Designing a two-helix minibinder against transcription elongation factor GreAB

The most distinctive residue at this site is a proline in an exposed loop, the only proline the binder meets there. It belongs to transcription elongation factor GreAB, or possibly one domain of it; Gre factors help stalled RNA polymerase resume transcription.

Target sequence: MKQKLVRQITARLKQQLHTMNEAAKASTEASTGDEGKAEGKYDTRALEASYLAGAQAEQSKALAHSLHVFENLELDDFSPGDPIGPGALVETELDGEISYYLLTPCAGGISIDYELGELTTLSPEAPLYQNLLERSTGDILDDSGMMILEIS
Starting binder sequence: DLLERIKRLFENIEILLEKLEENPENPNDRIVLKYLYIKAKRLLEKAKEDGEDPEEAEEFEEELERLEYDFNYLEAEYEREKREEEEEERRRQ

This is the structural model for those sequences.
Amino acid sequence: MKQKLVRQITARLKQQLHTMNEAAKASTEASTGDEGKAEGKYDTRALEASYLAGAQAEQSKALAHSLHVFENLELDDFSPGDPIGPGALVETELDGEISYYLLTPCAGGISIDYELGELTTLSPEAPLYQNLLERSTGDILDDSGMMILEIS
Amino acid sequence: DLLERIKRLFENIEILLEKLEENPENPNDRIVLKYLYIKAKRLLEKAKEDGEDPEEAEEFEEELERLEYDFNYLEAEYEREKREEEEEERRRQ
């Protein structure tokens, strides 16, 4: 079950990487064309395009790393009664709405449709990732009122 | 796949029933249990509509009825204990 989610997220990462690579290619072409030469009062257009191309290339590198991790990712299953840990799929309720969180090693913030709501990946850098660790079914997070319904 | 999800849900219900038996005052466990029962009933109805293994679906329906009976028993005992505590408090006044 969770390997199906890993495959869906991997496909999303592949699409994001492709899109970012196309954008970086376009920005690089803009920065190296006639506008890429530092001449006159239009020098800032080529410089701005060069900064954008660099940022997009760096983001593409991060996406490629995340994609590599996910292509080799196997998530442990959690037994009933286990506390939340890395790799857990967590079903929650807040204000009548069901949300799902997958605790992943990287690539936080990816959202996909899932069952009764939206699934969002959480990486260790996310405050919610840290707040969910060690929680069990039935727990309520004090700061938000979020209730833990299932862990798998 | 659908019946496997129901099976895991039953395991979670069993764990929460044990927690509630040990600590009946915990309102969070009670709320989550009610949600899980509703979810289990809906998943089982879907499994029966899909026509997957009707023998296994009937076994799960029987198990769900047993689990629901256990929950209702714990709720009734909790309510009885609350009434007895209120009567004792009144007598001490």

That proline is Pro80. Beside its loop run target strands that offer oily side chains (Ile98, Ile140, Met147, Leu149) and acidic ones (Glu91, Glu93, Glu150), with Glu115 in a nearby loop. The 93-residue binder met this surface with two helices. On helix 1, Glu11, Asn12 and Ile15 lay against Pro80, while Arg5 formed a salt bridge with Glu115. On helix 2, Val32 covered Met147 and Leu149, Tyr35 reached Glu91, Ile98 and Leu149, and Lys39 paired with Glu91 and Glu150. No binding was ever measured: the structures and the effects described here all come from a prediction model. Each mutant was compared with the reference, the best design up to that point.

1. The first mutant carried R8E, E11G, I15Q and D29P. In the starting binder, Arg8 hydrogen-bonded to the backbone of the target's Phe78, Glu11 and Ile15 rested on Pro80, and Asp29 made slight contact with Thr137 and Gly138. With these four changes, the binder was predicted to grip the target far worse, so the starting design remained the reference. The model gave no trustworthy placement, leaving no new contacts to read. Gly11 has no side chain to lay on Pro80, which may have contributed, but the four changes cannot be separated.

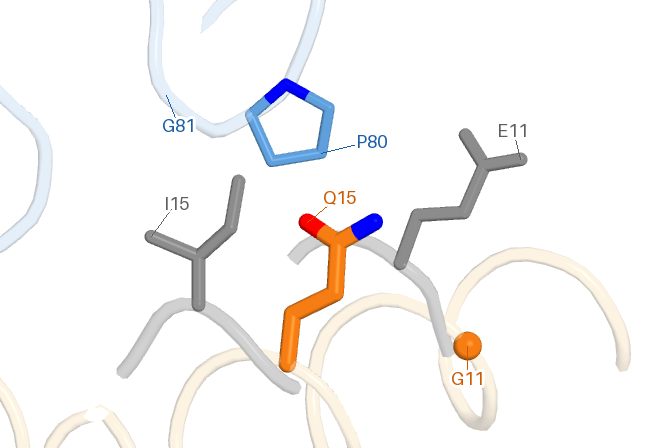
Gray Ile15 and Glu11 of the old binder and orange Gln15 and Gly11 of the mutant, near the target's Pro80 and Gly81 in blue. Each close-up shows one of several predicted models, with close polar atoms joined by dashes; the text follows the consensus of the predictions, so the two can differ.

2. The next mutant combined R8M and V32L. Arg8 held the backbone of Phe78, and Val32, on helix 2, sat against Met147 and Leu149. By the model's estimate, R8M and V32L together probably impaired binding, and by a large margin; the reference did not change. Again the binder could not be placed reliably. Met8 is uncharged and poorly suited to replacing arginine's polar contact, a possible reason, though V32L may share the blame.

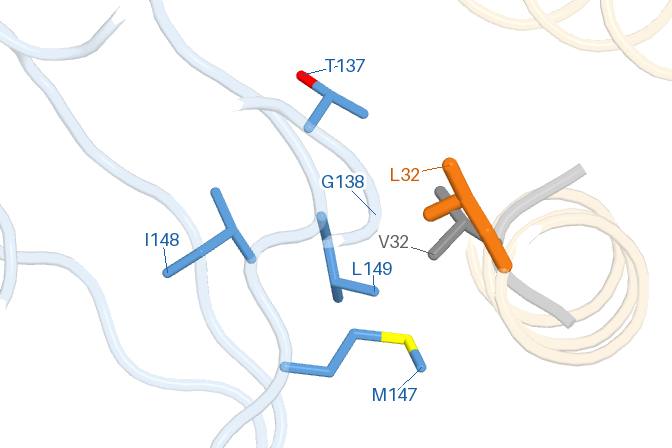
The V32L change, shown with target residues Thr137, Gly138, Met147, Ile148 and Leu149.

3. Four changes came together here: L9K, N12H, Y35L and L36F. Leu9 only grazed Glu150; Asn12 touched Pro80 and hydrogen-bonded to Glu150; Tyr35 hydrogen-bonded to Glu91 and lay over Ile98 and Leu149; Leu36 rested on Glu150. The binding predicted for this variant was far weaker than that of the running best, which was kept. No dependable pose emerged. Leu35 lacks the hydroxyl that tyrosine could offer Glu91, so losing that bond may have hurt, but any of the four could be involved.

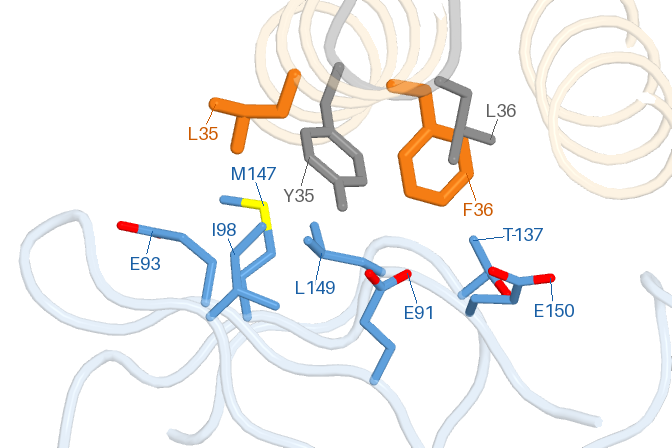
The Y35L and L36F changes, shown with target residues including Glu91, Ile98, Met147, Leu149 and Glu150.

4. This mutant paired E11Q with I31H. Glu11 lay on Pro80, and Ile31, on helix 2, sat against Met147. The predicted effect of E11Q and I31H on binding was favorable, a plain gain, and the double mutant became the new reference. Gln11 still lay on Pro80. His31 kept its contact with Met147 and added a hydrogen bond to Glu93. A polar ring able to meet both an oily and an acidic neighbor may explain the gain, but the two changes were never tested apart.

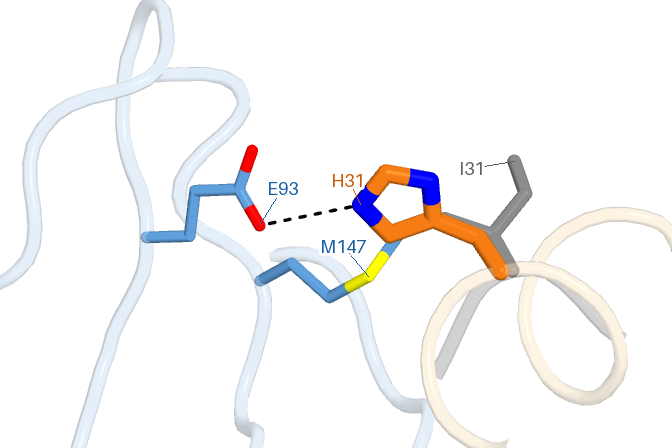
The I31H change, shown with target residues Glu93 and Met147.

5. Here R5I was tried alone. Arg5, near the start of helix 1, formed a salt bridge with Glu115. Note on R5I: it was predicted to weaken affinity for the target, plainly though not drastically, and the reference stood. Ile5 lay against the target's Met1 instead, and the salt bridge was gone. The likely reason is that an oily side chain cannot answer the negative charge of Glu115.

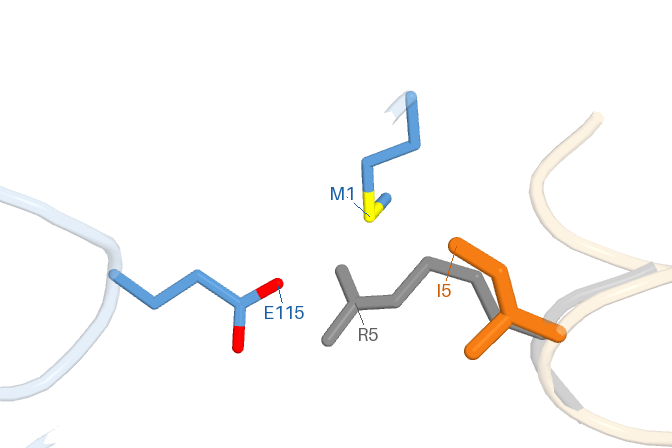
The R5I change, shown with target residues Met1 and Glu115.

6. This mutant joined L9N with N28M. Leu9 made only slight contact with Glu150, while Asn28, at the start of helix 2, rested on Ile140 and Met147. With L9N and N28M, the binder was predicted to grip the target far worse, and the reference was retained. The model could not settle the complex with confidence. The earlier contacts do not explain this: methionine might have been expected to suit two oily neighbors.

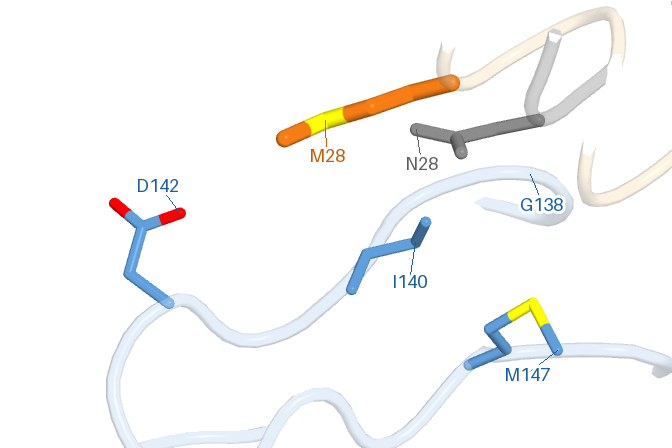
The N28M change, shown with target residues Gly138, Ile140, Asp142 and Met147.

7. The changes were R5K, L16Y, H31F and K39R. Arg5 paired with Glu115, Leu16 lay on Thr137, His31 bonded to Glu93 and touched Met147, and Lys39 bridged Glu91 and Glu150. Together, these changes probably impaired binding severely, according to the prediction, so the reference stayed as it was. No reliable pose was available. Phe31 cannot hydrogen-bond to Glu93 through its side chain, one plausible cost among four changes.

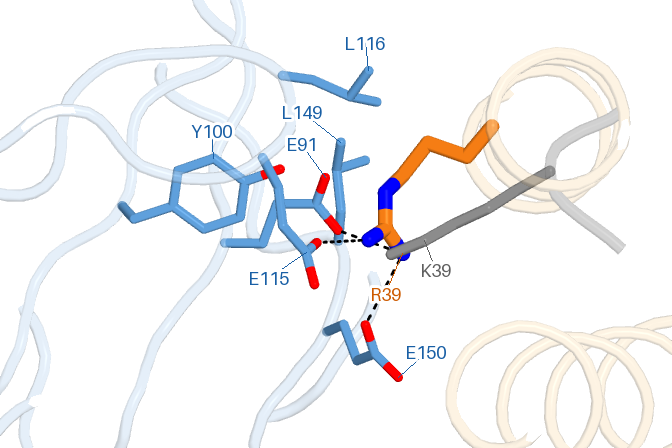
The K39R change, shown with target residues including Glu91, Glu115, Leu116 and Glu150.

8. L36Q was tested alone. In the reference, Leu36 just brushed Leu149 of the target. The predicted binding of the L36Q variant was weaker than that of the running best, a plain loss, and the change was dropped. Gln36 nevertheless gained a hydrogen bond to the backbone of Leu149. The contacts therefore do not explain the result, and an added hydrogen bond is no guarantee of a better prediction.

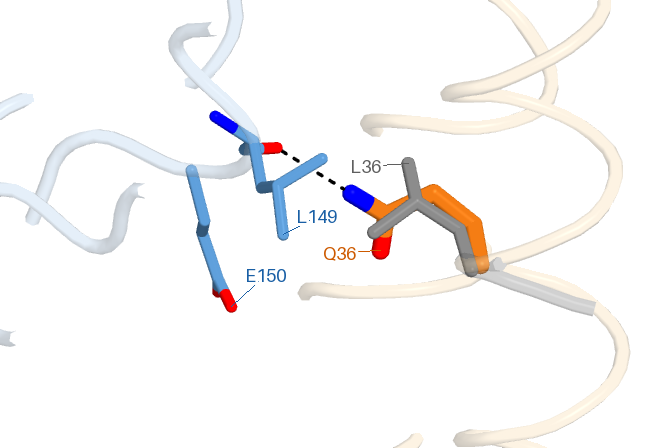
The L36Q change, shown with target residues Leu149 and Glu150.

9. Q11M, N12R, D29N and Y35E were combined. Gln11 and Asn12 lay on Pro80, with Asn12 also bonded to Glu150; Asp29 touched Thr137 and Gly138 lightly; Tyr35 bonded to Glu91 and covered Ile98 and Leu149. The predicted effect of this set on binding was strongly unfavorable, and the reference held. The new contacts could not be assigned with confidence. Glu35 would bring a negative charge to the place where Tyr35 met Glu91, and repulsion there is a reasonable suspicion, not an isolated cause.

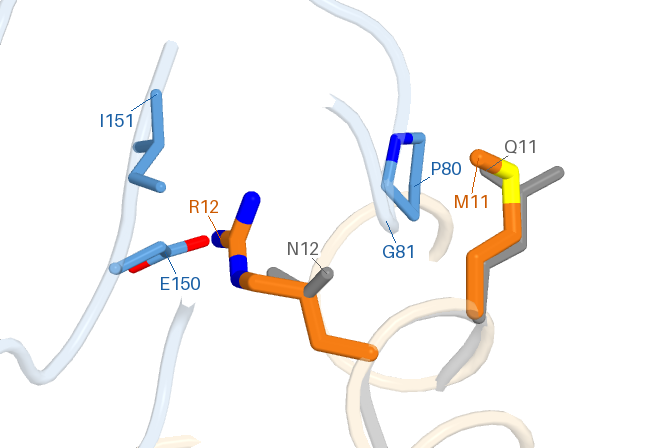
The N12R and Q11M changes, with the variant laid onto the earlier design's pose, near target residues Pro80, Gly81, Glu150 and Ile151.

10. This mutant contained N12W, N28T, H31K and K39Q. Asn12 touched Pro80 and bonded to Glu150, Asn28 rested on Ile140 and Met147, His31 joined Glu93 and Met147, and Lys39 held Glu91 and Glu150. Note on the four together: they were predicted to weaken affinity for the target greatly, and none was carried forward. The pose was too uncertain to interpret. Gln39 is neutral and cannot form lysine's salt bridges, which may account for part of the loss.

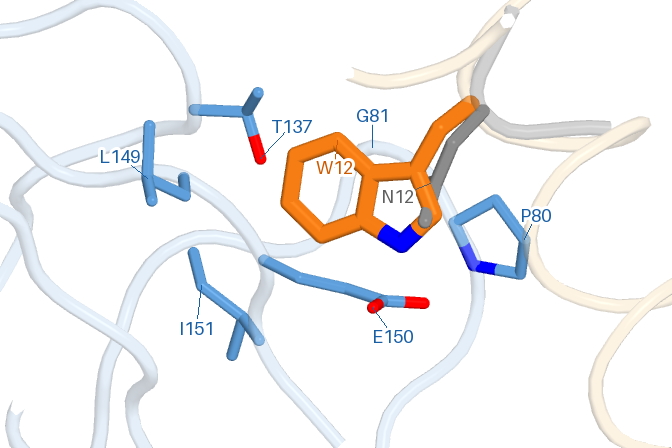
The N12W change, with the variant laid onto the earlier design's pose, near target residues including Pro80, Thr137, Leu149 and Glu150.

11. L9M, I15G, V32M and Y35F were introduced together. Leu9 skimmed Glu150, Ile15 lay on Pro80, Val32 covered Met147 and Leu149, and Tyr35 bonded to Glu91 while covering Ile98 and Leu149. With this set, the binder was predicted to grip the target far worse, leaving the reference in place. Its position on the target was unresolved. Phe35 keeps the aromatic ring but lacks the hydroxyl, so losing the bond to Glu91 may have mattered; the other three changes blur the case.

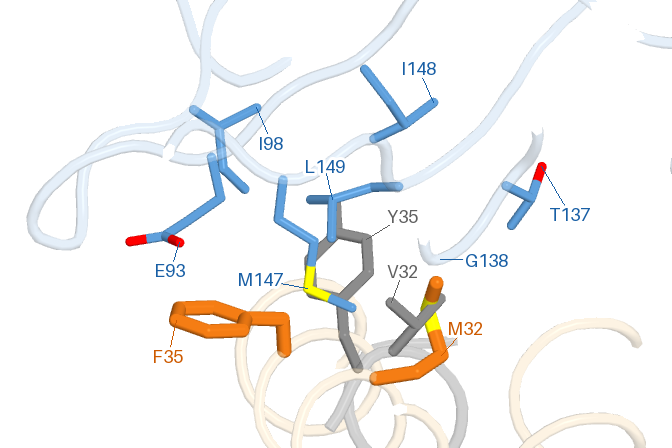
The V32M and Y35F changes, shown with target residues including Glu93, Ile98, Met147 and Leu149.

12. I15Y was a single change on helix 1, where Ile15 rested on Pro80. In the model's estimate, I15Y probably improved binding, a plain gain, and the variant became the new reference. Tyr15 lay against both Pro80 and Gly81, although neighboring Asn12 lost its contact with Pro80. The larger aromatic side chain probably covers more of the loop than isoleucine did.

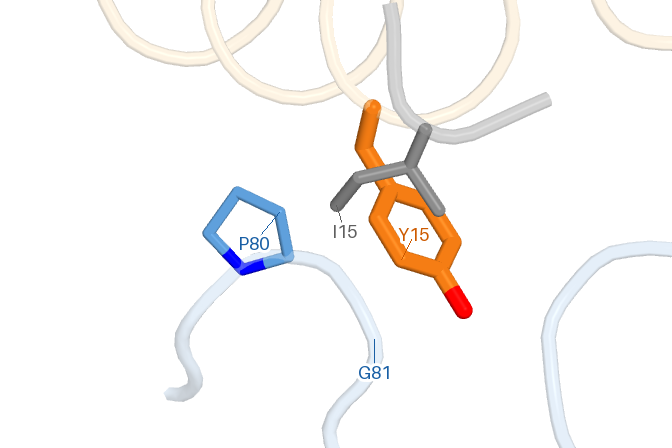
The I15Y change, shown with target residues Pro80 and Gly81.

13. R5E and Y35I were made in this reference. Arg5 now touched Met1 and formed salt bridges with Glu115 and Glu150; Tyr35 bonded to Glu91 and covered Ile98 and Leu149. The predicted binding of the R5E, Y35I variant was far weaker than that of the running best, so the Tyr15 design stayed the reference. No convincing pose was found. Glu5 would place a negative charge where arginine had faced two acidic residues, a likely but unisolated source of trouble.

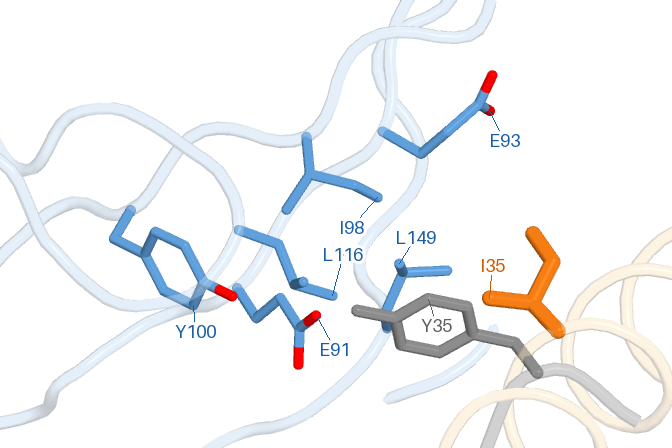
The Y35I change, shown with target residues including Glu91, Ile98, Tyr100 and Leu149.

14. The changes were N12T, L16M, L36N and K46R. Asn12 bonded to Glu150, Leu16 lay on Thr137, Leu36 rested on Glu150, and Lys46 had no lasting contact with the target. The predicted effect of the four on binding was favorable, again a plain gain, and together they became the new reference. Thr12 kept the bond to Glu150 and packed against it, Met16 stayed on Thr137, Asn36 bonded to the backbone of Leu149, and Arg46 remained free of the target. Elsewhere, Arg8 gained contact with Pro80 and a salt bridge with Glu150, and Lys19 gained a bond to the backbone of Thr137, while Asn28 lost its contacts with Gly138 and Val32 its contact with Thr137. The new charge pairing of Arg8 may have helped, but no single change can be credited.

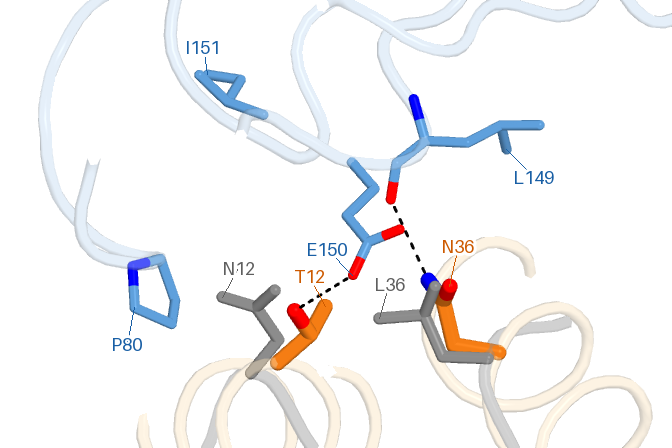
The N12T and L36N changes, shown with target residues Pro80, Leu149, Glu150 and Ile151.

15. This mutant had L9V, K19S, N36Q and K39R. Leu9 grazed Glu150, Lys19 and Asn36 bonded to the backbones of Thr137 and Leu149 respectively, and Lys39 paired with Glu91 and Glu115 and lay on Leu116. Note on this set: it was predicted to weaken affinity for the target greatly, and the reference was kept. This time the contacts could be read. Val9 still grazed Glu150 and Gln36 kept its backbone bond, but Ser19 lost steady contact, and Arg39 paired with Glu91 and Glu150. Arg8 also lost contacts with Pro80 and the backbone of Ile151, and Thr12 no longer packed on Glu150. Serine's shorter side chain may explain the loss at position 19, but not the whole result.

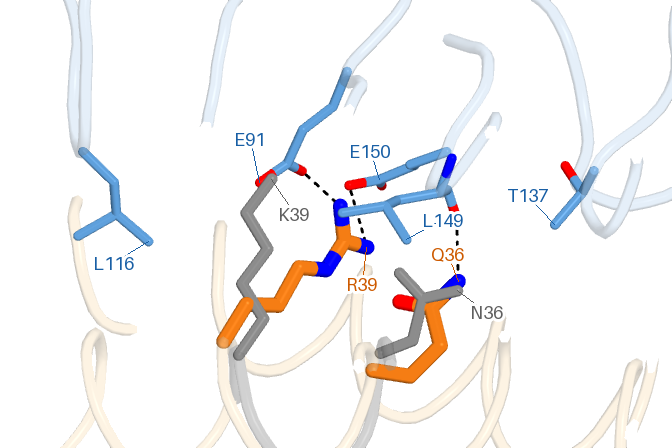
The K39R and N36Q changes, with the old binder laid onto the new pose, near target residues including Glu91, Leu116, Leu149 and Glu150.

16. Q11A, K19L, N28M and V32L were combined. Gln11 now made only slight contact with Pro80, Lys19 bonded to the backbone of Thr137, Asn28 lay on Ile140 and Met147, and Val32 covered Met147 and Leu149. With these changes, the binder was predicted to grip the target far worse, and the reference remained. The model offered no firm pose. Leu19 cannot make lysine's hydrogen bond, a possible contributor among four.

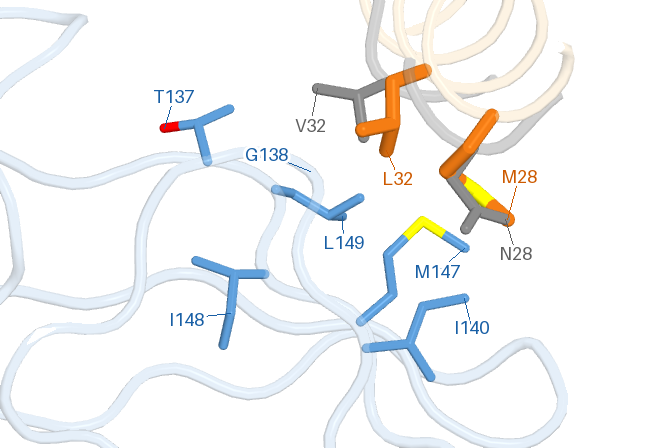
The V32L and N28M changes, shown with target residues including Thr137, Ile140, Met147 and Leu149.

17. The set was Q11K, Y15A, N36E and K39M. Gln11 touched Pro80 lightly, Tyr15 covered Pro80 and Gly81, Asn36 bonded to the backbone of Leu149, and Lys39 paired with Glu91 and Glu115 beside Leu116. The four changes probably impaired binding badly, by the model's reckoning, and the reference was unchanged. The predicted arrangement was not dependable. Ala15 is much smaller than tyrosine and would cover less of the loop, which may be part of the reason.

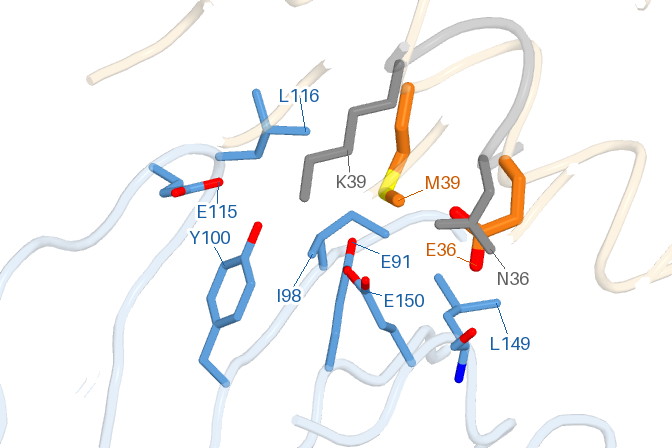
The K39M and N36E changes, shown with target residues including Glu91, Glu115, Leu116 and Leu149.

18. R5L, R8G, L9M and K19R were made together. Arg5 touched Met1 and paired with Glu115 and Glu150. Arg8 bonded to the backbones of Phe78 and Ile151, lay on Pro80 and Ser152, and paired with Glu150. Leu9 skimmed Glu150, and Lys19 bonded to the backbone of Thr137. The predicted binding of this variant was far weaker than that of the running best, so the reference stood. No pose could be relied on. Removing two positive charges that faced acidic residues is a likely cause, though not a proven one.

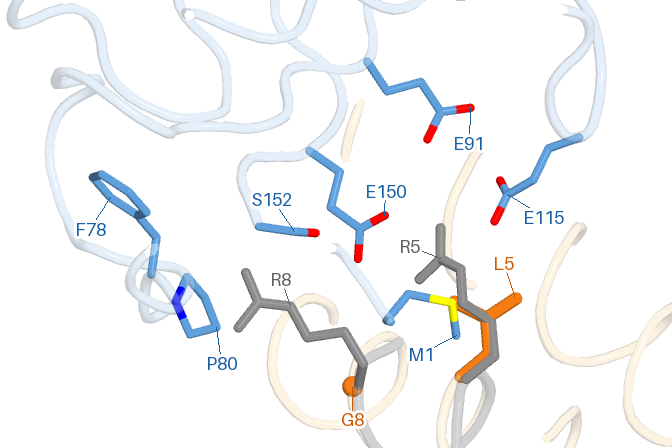
The R8G and R5L changes, with the variant laid onto the earlier design's pose, near target residues including Met1, Pro80, Glu115 and Glu150.

The best design overall was the one from mutant 14, carrying E11Q, N12T, I15Y, L16M, I31H, L36N and K46R. It was predicted to bind far better than the starting binder, with a confidently modelled interface.

Final binder sequence: DLLERIKRLFQTIEYMLEKLEENPENPNDRHVLKYNYIKAKRLLERAKEDGEDPEEAEEFEEELERLEYDFNYLEAEYEREKREEEEEERRRQ

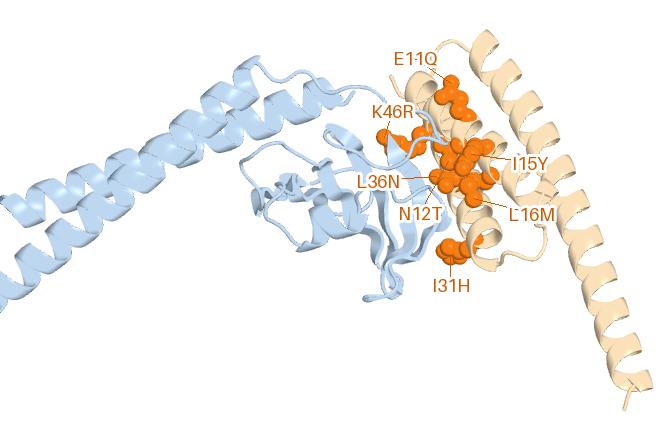
The whole final complex, with the target in pale blue, the binder in pale orange, and the side chains that differ from the start as orange spheres.

What this target wants from a binder, as far as the predictions show, is positive charge facing its glutamates, a broad aromatic on its proline loop, and a mixed polar and oily face along its strands. On helix 1, the predictions favor Arg5 near Glu115 and Glu150, with R5I the clean test, and Tyr15 on Pro80 and Gly81, where I15Y was also tested alone. Arg8 and Lys19 appear worth keeping for their polar contacts, since every set that replaced them fared far worse, but neither was isolated. Thr12 and Met16 arrived in a favorable group, so their separate value is unknown.

On helix 2, Tyr35 combines a ring for Ile98 and Leu149 with a hydroxyl for Glu91, and Lys39 supplies charge to Glu91 and Glu115. All replacements at both positions came in sets that did far worse; even K39R, which keeps the charge, never appeared in a successful one. Small, oily Val32 suits Met147 and Leu149, and Asn28 is best left alone, though the evidence for both is equally mixed. His31 fits between Glu93 and Met147, but came in with E11Q. At position 36, Asn was part of a favorable set, whereas Gln alone did worse than Leu despite its hydrogen bond.

The predictions advise against placing acidic side chains opposite the target's glutamates, giving up the arginines for oily residues, or shrinking the side chain that covers Pro80. They also advise caution in judging any change by one new contact.